Recognition of a DUF3750 protein by a nanobody

The target is a DUF3750 domain-containing protein from Rhodopirellula, and the sequence used here may represent just one domain of it. Its binding site is built mostly from loops, rich in aliphatic and aromatic side chains, with smaller contributions from strand and helix.

Target sequence: MSQQCETETIVDLWSARIPGLGRFAEHHWLVVCRETNADRWEVWQTPSESVASWGHLHRNLMRPSSGVGNGPGRIIQRWTGDDAVYLACRIESSPTAYPWHDRYRVYPGPNSNTFVQWVLGPLYTLGWRGFGRRYANSTRLAKAWANHDMHGRTACAVFDVENLSSVPRGV

Starting nanobody sequence: EVQLVESGGGLVQPGGSLRLSCAASGGTLSTEVLGWFRQAPGKEREFVAAIFIALGLTAYADSVKGRFTISADNSKNTAYLQMNSLKPEDTAVYYCAKFNGPGWSDWGQGTLVTVSS

The two are predicted to dock like this:
């Protein structure tokens, strides 16, 4: 765990090339680190594997750095500050907000890359090896969540209000 | 819950050909990604070829490009590996597996290919 996440939230985007398919396919997942505690969030094809599974969505089914058969994954993007706090909110609200807990399809999606792209919204676009990422834009609700005004009524809106409490009131 | 069964292995002389089959039951392959792997004695299992069946996209290990061809027949729920110009270094147990994102699973029992003069 990073010493940096003792005092702030960190969100990491992880990637691993899929064995044999790595020329055109990667698996992605997200890791939220707070107070030295790292939580791995991902979608995979096998549903309901643990008490922290919501259909195909899993928290901590694998260690944060565990790859998919070609050794460990790698971090391809890191967020800190307000962006990390916002993304952590989206990730941790995904058990109720993510539209596709109960279905998985390698092609055209929804798949593991669909979930990650849905969380990231406009903050980051997965590369072309993130096969299935485009399925994340297939509903109006998913698009609205990704582009929502900070004044919304979501869990992230509550989180955004907490961030605003560090700003002088009455502005 | 898909069961995969390999067949078609055997003994062949260098330069010869074999066709391996991977028949599926308990599920349909047409929207799946299927792969062939091999394991030589004393070595780790290595990737050989894969097919993304719905898209017709294929991938090959460098050591088999131009010699091996992966294909599928959806009406028979079966994938194939055509192996031409076989070399002694192709000797291995060949396994098929289904991609079950994010990893490979539903491994078959394997079929032995021996290339020897």
């Amino acid at each position: 765990m990073s010493q940096q996440c003792e005092t702030e939230t960190i969100v990491d985007l992880w990637s691993a090339r899929i064995p044999g398919l790595g020329r055109f396919a990667e698996h992605h997942w997200l890791v939220v680190c707070r107070e030295t505690n790292a939580d791995r969030w991902e979608v995979w094809q096998t549903p309901s594997e643990s008490v922290a599974s919501w259909g195909h969505l899993h928290r901590n089914l694998m260690r944060p750095s565990s790859g998919v058969g070609n050794g460990p994954g790698r971090i391809i993007q890191r967020w800190t500050g307000d962006d990390a706090v916002y993304l952590a909110c989206r990730i941790e609200s995904s058990p109720t907000a993510y539209p596709w807990h109960d279905r998985y399809r390698v092609y055209p999606g929804p798949n593991s890359n669909t979930f990650v792209q849905w969380v990231l919204g406009p903050l980051y676009t997965l590369g072309w090896r993130g096969f299935g990422r485009r399925y994340a834009n297939s509903t109006r609700l998913a698009k609205a969540w990704a582009n929502h005004d900070m004044h919304g009524r979501t869990a992230c809106a509550v989180f955004d209000v907490e961030n605003l409490s560090s700003v002088p009131r009455g502005v | 819950e898909v069961q995969l069964v390999e067949s078609g292995g055997g003994l062949v002389q260098p330069g010869g050909s074999l066709r391996l089959s991977c028949a599926a039951s308990g599920g349909t392959l047409s929207t799946e990604v299927l792969g062939w792997f091999r394991q030589a004695p004393g070595k780790e299992r290595e990737f050989v070829a894969a097919i993304f069946i719905a898209l017709g996209l294929t991938a090959y290990a460098d050591s088999v490009k131009g010699r091996f061809t992966i294909s599928a027949d959806n009406s028979k729920n079966t994938a194939y590996l055509q192996m031409n110009s076989l070399k002694p270094e192709d000797t291995a147990v060949y396994y098929c597996a289904k991609f079950n994102g994010p990893g490979w699973s539903d491994w078959g029992q394997g079929t032995l290919v021996t290339v020897s003069s």

Residues are numbered sequentially along each chain, not by an antibody convention. All structures and outcomes here are computed predictions, not laboratory measurements.

In the starting model, the nanobody's CDR3 lies against target residues I18, P19, L21, H27, W44, Q45, T46, V68 and V106. CDR2 meets the target's F24, Y107 and F131, and the framework approaches its G20 and R23. Every mutation is made in the nanobody, and each trial is compared with the running best, initially the starting design.

The first trial, F99Q, replaces a CDR3 phenylalanine that rests on the target's I18 and V106. The result is a large predicted loss, and the variant has no reliable bound arrangement. In this version of the loop, the ring probably provides hydrophobic contact that a polar amide cannot replace.

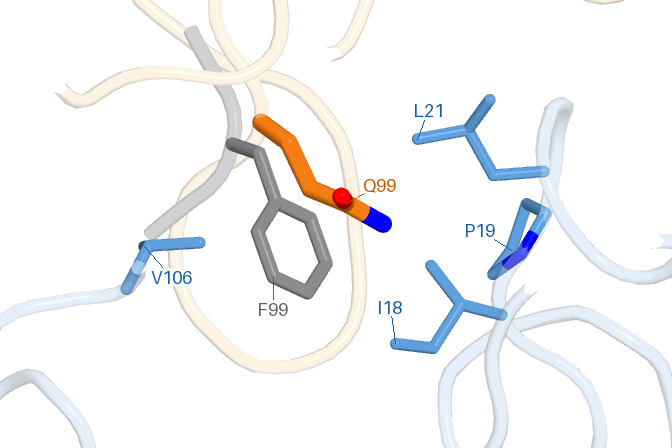
F99Q is shown beside target residues I18, P19, L21 and V106, with the old side chain gray, the new one orange and the target's residues blue. Here and below, any dashes link polar atoms that lie close in one sampled model; the text counts only contacts that most of the models share.

Trial 2 combines N100L and P102F in CDR3. N100 lies against the target's Q45 and hydrogen-bonds to T46, while P102 sits against the target's H27, W44 and V68. The pair is computed to be strongly unfavorable, and no binding mode emerges with confidence. Leucine gives up a polar group and phenylalanine puts a large ring in place of a compact one, so either could be responsible.

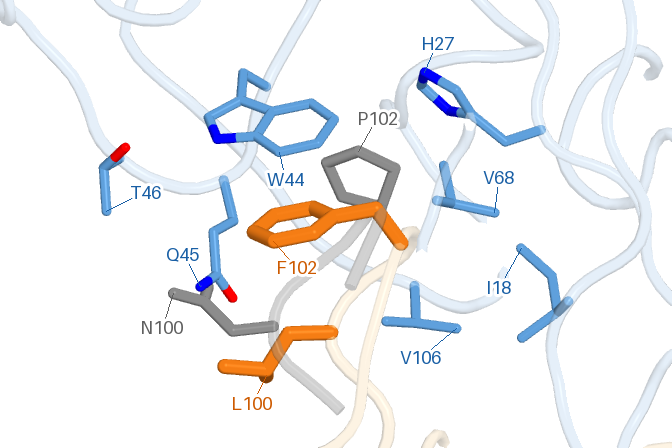
P102F and N100L are shown with target residues H27, W44, Q45, T46 and V68.

Trial 3 makes G101V and P102Q. The backbone of G101 hydrogen-bonds to the target's Q45, including a main-chain to main-chain bond, and P102 touches the target's H27, W44 and V68. Predicted binding is greatly reduced, again without a dependable model of the complex. Glycine and proline have unusual backbone preferences, and replacing both may reshape the loop tip.

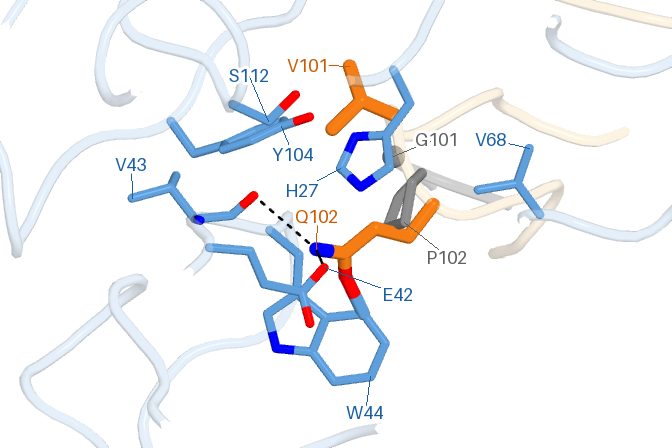
G101V and P102Q are shown with target residues H27, W44, V68 and Y104.

Trial 4 pairs F99M with G101W, changing the ring that contacts the target's I18 and V106 and the glycine that bonds to its Q45. This gives a predicted gain, and the variant becomes the running best. M99 only grazes the target's I18, L21 and Q45, but W101 spreads across I18, L21, A25, Q45, Y104, V106 and F131 while keeping the backbone bonds. The nanobody's E32 gains a hydrogen bond to Q45, and its N100 eases away from that residue. Flexible methionine may leave room for the indole to cover this largely nonpolar surface, although the credit belongs to the pair.

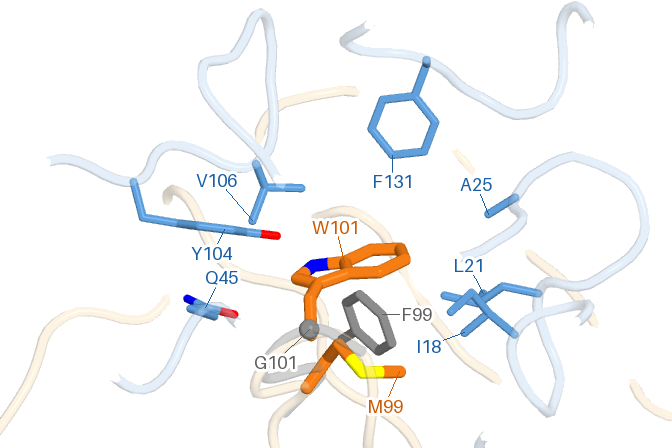
G101W and F99M are shown among target residues I18, L21, A25, Q45, Y104, V106 and F131.

Trial 5, G103T, alters a CDR3 glycine with no persistent target contact. The mutation is favored by the calculation and is carried forward with M99 and W101. T103 now leans on the target's V68. Its β-branched side chain probably adds a little packing and may also limit the flexibility of the loop.

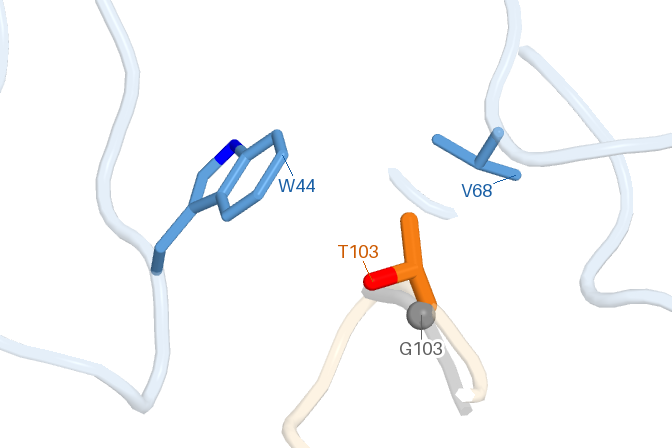
G103T is shown near target residues W44 and V68.

Trial 6 introduces F52H and N100P. F52, in CDR2, packs against the target's V106, and N100 by now only brushes the target's Q45 and T46. The variant is expected to be a weaker binder and is set aside. Both new residues retain those contacts, but the nanobody's W101 loses its packing on the target's L21 and Q45. Proline may distort the backbone next to the tryptophan, or the more polar histidine may be a poorer partner for valine.

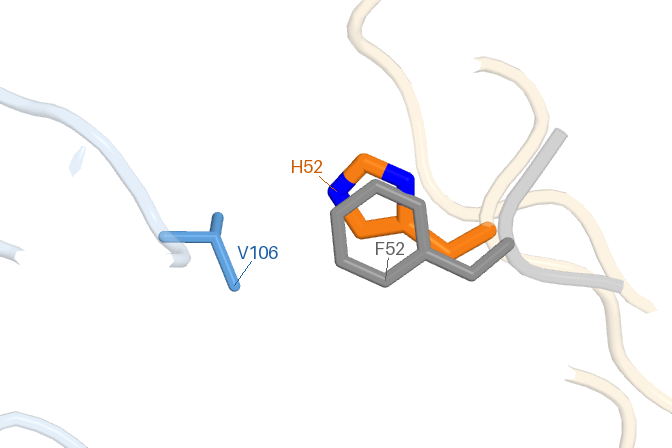
F52H is shown beside the target's V106.

Trial 7 makes M99F and W101F. M99 lightly touches the target's I18, L21 and Q45, and W101 covers its I18, L21, A25, Q45, V106 and F131. The outcome is a predicted loss, so the running best stands. F99 packs on I18, while F101 keeps the backbone bonds to Q45 and lies against the target's I18, H27, Y104 and S112. The rings may fit awkwardly together, but the contacts offer no clear explanation.

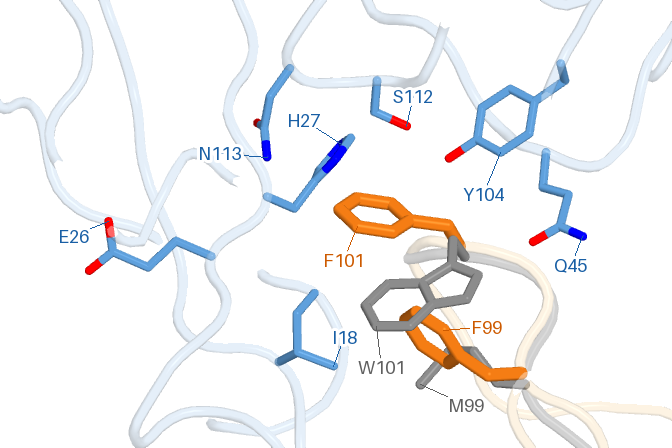
W101F and M99F are shown with target residues I18, H27, Q45, Y104 and S112.

In trial 8 the mutations are E32D and M99I. E32, in CDR1, has only a glancing contact with the target's Q45 in this model, and M99 skims the target's I18, L21 and Q45. Predicted binding is essentially unchanged, and neither mutation is kept. The shorter D32 has no lasting contact, whereas I99 touches the same residues as methionine, just as lightly. One aliphatic side chain seems able to stand in for another here.

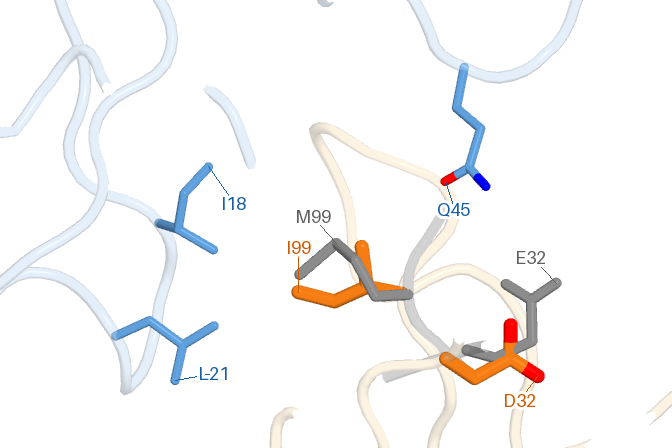
M99I and E32D are shown near target residues I18, L21 and Q45.

Trial 9 combines F52S and M99S, replacing the ring on the target's V106 and the methionine beside its I18, L21 and Q45. The pair is disfavored by the calculation and is dropped. S52 makes no stable contact, and S99 only just reaches Q45. Elsewhere, the nanobody's N100 gains hydrogen bonds to the target's T46, and its T103 meets the target's W44. These additions apparently fail to make up for the nonpolar surface removed.

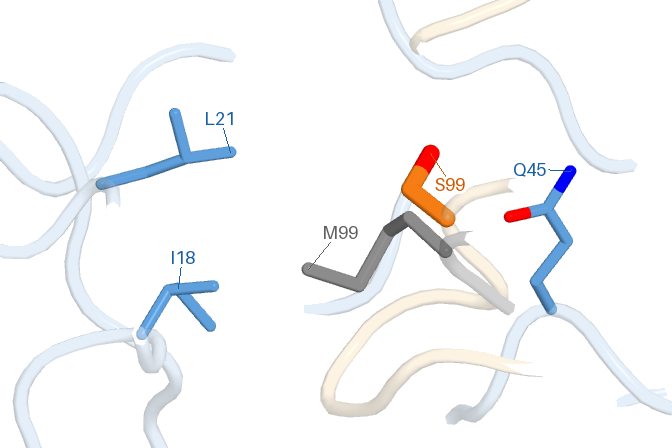
M99S is shown near target residues I18, L21 and Q45.

Trial 10 tests W101V alone, changing the indole that spans the target's I18, L21, A25, Q45, V106 and F131. The mutation is computed to be about neutral, and the running best keeps tryptophan. V101 loses that packing but preserves the backbone bonds to Q45, while the nanobody's T103 settles against the target's W44. The backbone bonds may therefore matter more than the broad reach of the side chain. This tolerance also points toward P102Q as the trouble in trial 3, though the surrounding loop differed there.

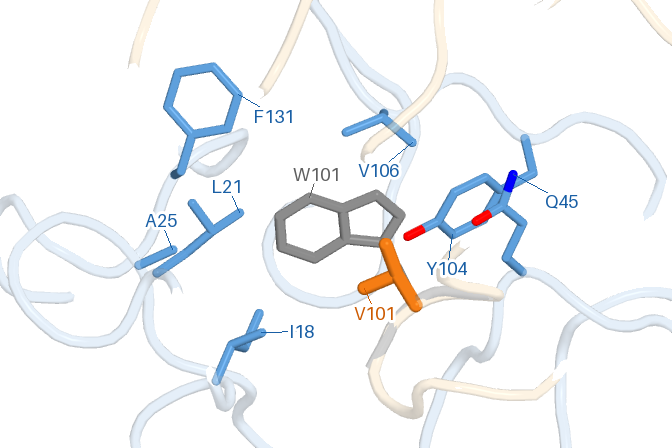
W101V is shown among target residues I18, L21, A25, Q45, Y104, V106 and F131.

Trial 11 is the single mutation P102N, at the proline nestled against the target's H27, W44 and V68. It brings a large predicted loss, leaving the nanobody without a well-defined placement. Here the effect can be assigned to position 102. Proline probably both fits this patch and fixes the backbone so that the preceding residue can bond to the target's Q45.

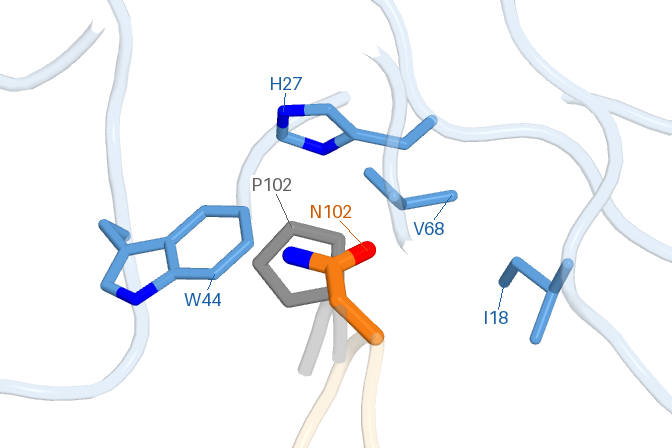
P102N is shown with target residues I18, H27, W44 and V68.

Trial 12, E32M, replaces the glutamate that lightly touches the target's Q45. The calculation shows no appreciable preference, and the running best is retained. M32 forms no regular contact with the target. Together with the aspartate variant, this suggests that neither the charge nor the contact with Q45 contributes much.

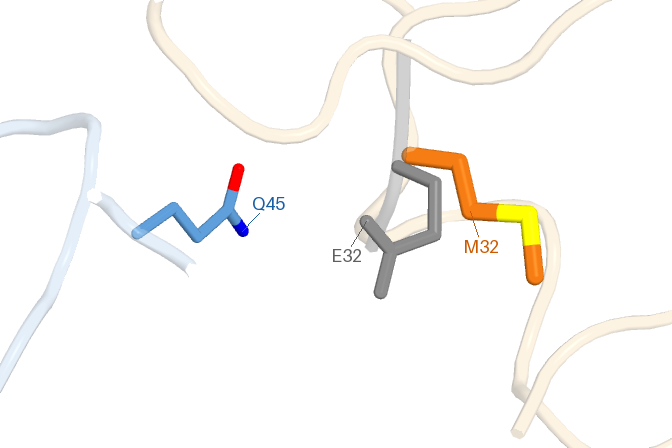
E32M is shown near the target's Q45.

Trial 13 joins E32V to P102L, altering the marginal contact with the target's Q45 and the proline on its H27, W44 and V68. The variant is expected to be a much weaker binder, and its position on the target is uncertain. Since position 32 has tolerated other residues, P102L is the likelier cause. Leucine is nonpolar, but it has neither the compact shape nor the backbone restraint of proline.

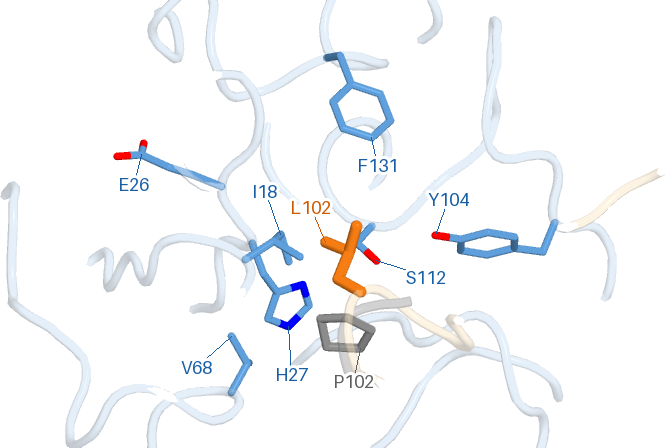
P102L is shown with target residues H27, V68 and Y104, with the variant laid onto the earlier design's pose.

Trial 14 makes F52Y and P102E. F52 contacts the target's V106, and P102 again starts against its H27, W44 and V68. Predicted binding is sharply reduced, with no trustworthy docking arrangement. Glutamate removes the proline ring and brings a charge to a largely nonpolar patch, which could account for the result. The effect of the tyrosine cannot be separated out.

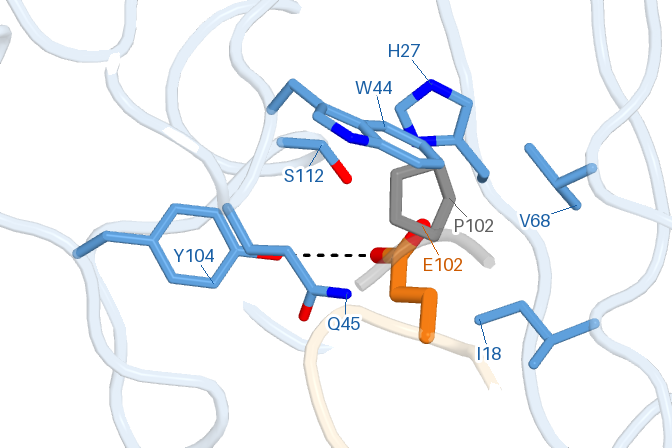
P102E is shown with target residues H27, W44, Q45 and V68.

Trial 15 introduces L29I and V33I in CDR1. L29 has no sustained target contact, and V33 just reaches the target's L21. Predicted binding is improved, and both mutations enter the running best. I29 remains out of contact, but I33 packs against the target's L21 and V106. The nanobody's W101 gains a hydrogen bond to the target's H27 and gives up packing on L21 and Q45, while its T103 leaves the target's V68. The extra carbon at position 33 plausibly fills space at the interface, though an indirect contribution from I29 remains possible.

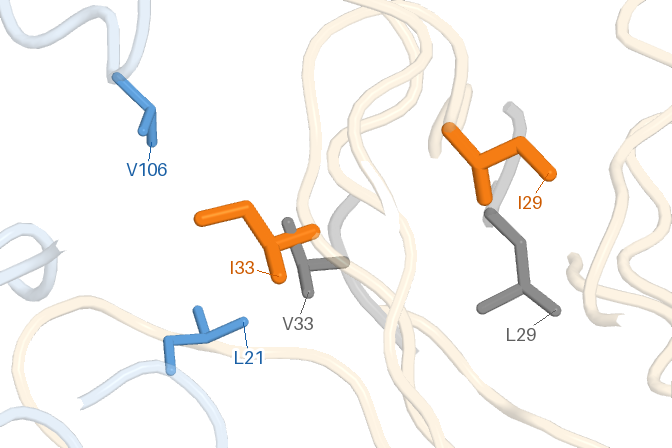
V33I and L29I are shown with target residues L21 and V106.

Trial 16 changes CDR3 with W101H and W104G. W101 now lies on the target's I18, A25, H27 and Y104 and hydrogen-bonds to H27 and Q45. The nanobody's W104 rests on the target's L21 and hydrogen-bonds to the backbone of P19. This pair is strongly disfavored by the calculation, which cannot place the variant with confidence. As position 101 earlier accepted valine, removal of the indole at 104 is a reasonable suspect, but histidine at 101 may also be poorly tolerated.

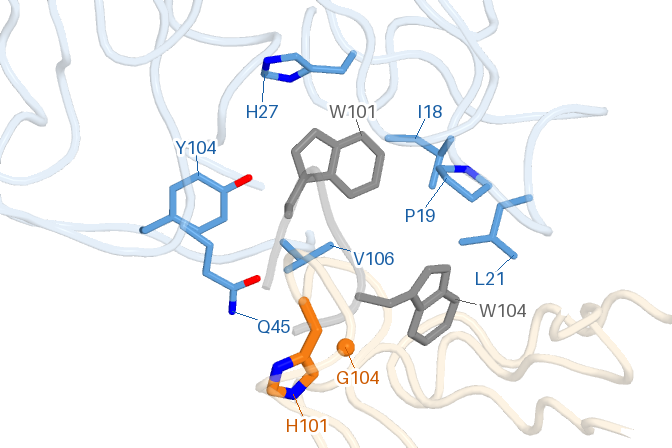
W101H and W104G are shown with target residues I18, P19, L21, H27 and Q45, with the variant laid onto the earlier design's pose.

Trial 17 combines I33V and W101A. I33 packs on the target's L21 and V106, and W101 contacts its I18, A25, H27, Q45 and Y104. The combination is computed to be unfavorable and is not kept. V33 only grazes L21 and V106, A101 retains just the backbone bonds to Q45, and the nanobody's A50 loses contact with L21. Shrinking both side chains probably leaves the hydrophobic surface underpacked.

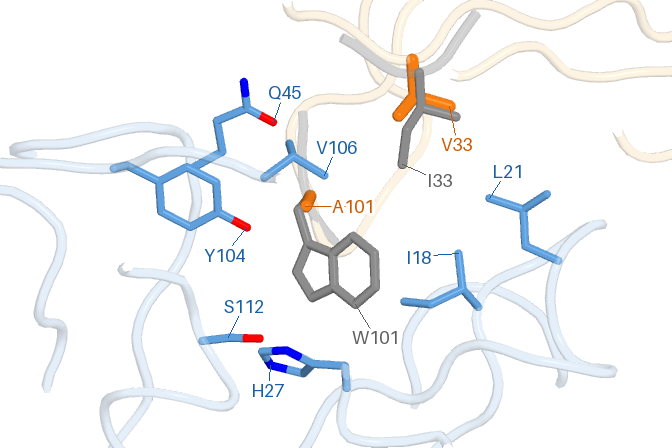
W101A and I33V are shown with target residues I18, L21, H27, Q45, Y104 and V106.

The best design overall is the one from trial 15, carrying L29I, V33I, F99M, G101W and G103T. It shows a large predicted gain over the start, and its interface is modelled with confidence.

Final nanobody sequence: EVQLVESGGGLVQPGGSLRLSCAASGGTISTEILGWFRQAPGKEREFVAAIFIALGLTAYADSVKGRFTISADNSKNTAYLQMNSLKPEDTAVYYCAKMNWPTWSDWGQGTLVTVSS

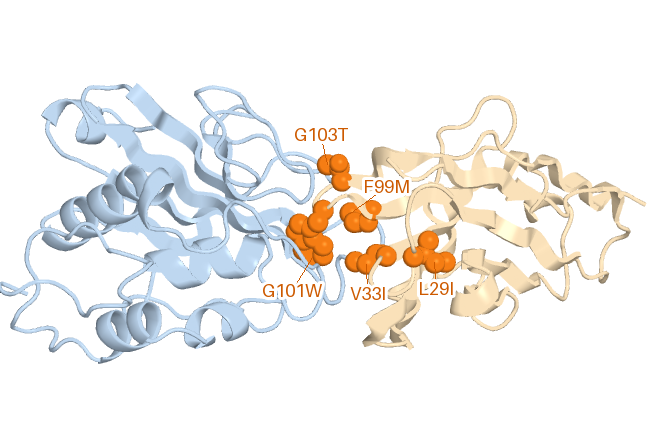
The whole final complex is shown with the target pale blue, the nanobody pale orange and the side chains that differ from the start as orange spheres.

The predictions favor a binder that holds its CDR3 backbone against the target's Q45 and surrounds it with nonpolar packing. The clearest preference is for proline at nanobody position 102, against the target's H27, W44 and V68. Position 101 supplies the backbone bonds and does well as tryptophan, although valine is comparable in the setting tested. Methionine or isoleucine suits position 99, beside the target's I18, and threonine is preferred to glycine at 103, near its W44 and V68. The nanobody's W104, bridging the target's P19 and L21, appears worth preserving.

Outside CDR3, the calculations favor designs with isoleucine at 33 and phenylalanine at 52, together covering the target's L21, V106, Y107 and F131, though neither position is varied alone. Position 32 is permissive, despite its hydrogen bond to Q45 in the final model. The nanobody's F47, A50, L55 and A59 add packing, and its D62 forms a salt bridge with the target's R23 close to the like-charged K65, but these positions are untested. The predictions argue against replacing P102, placing glutamine at 99 in the original loop, and substituting small or polar residues for several nonpolar contacts at once.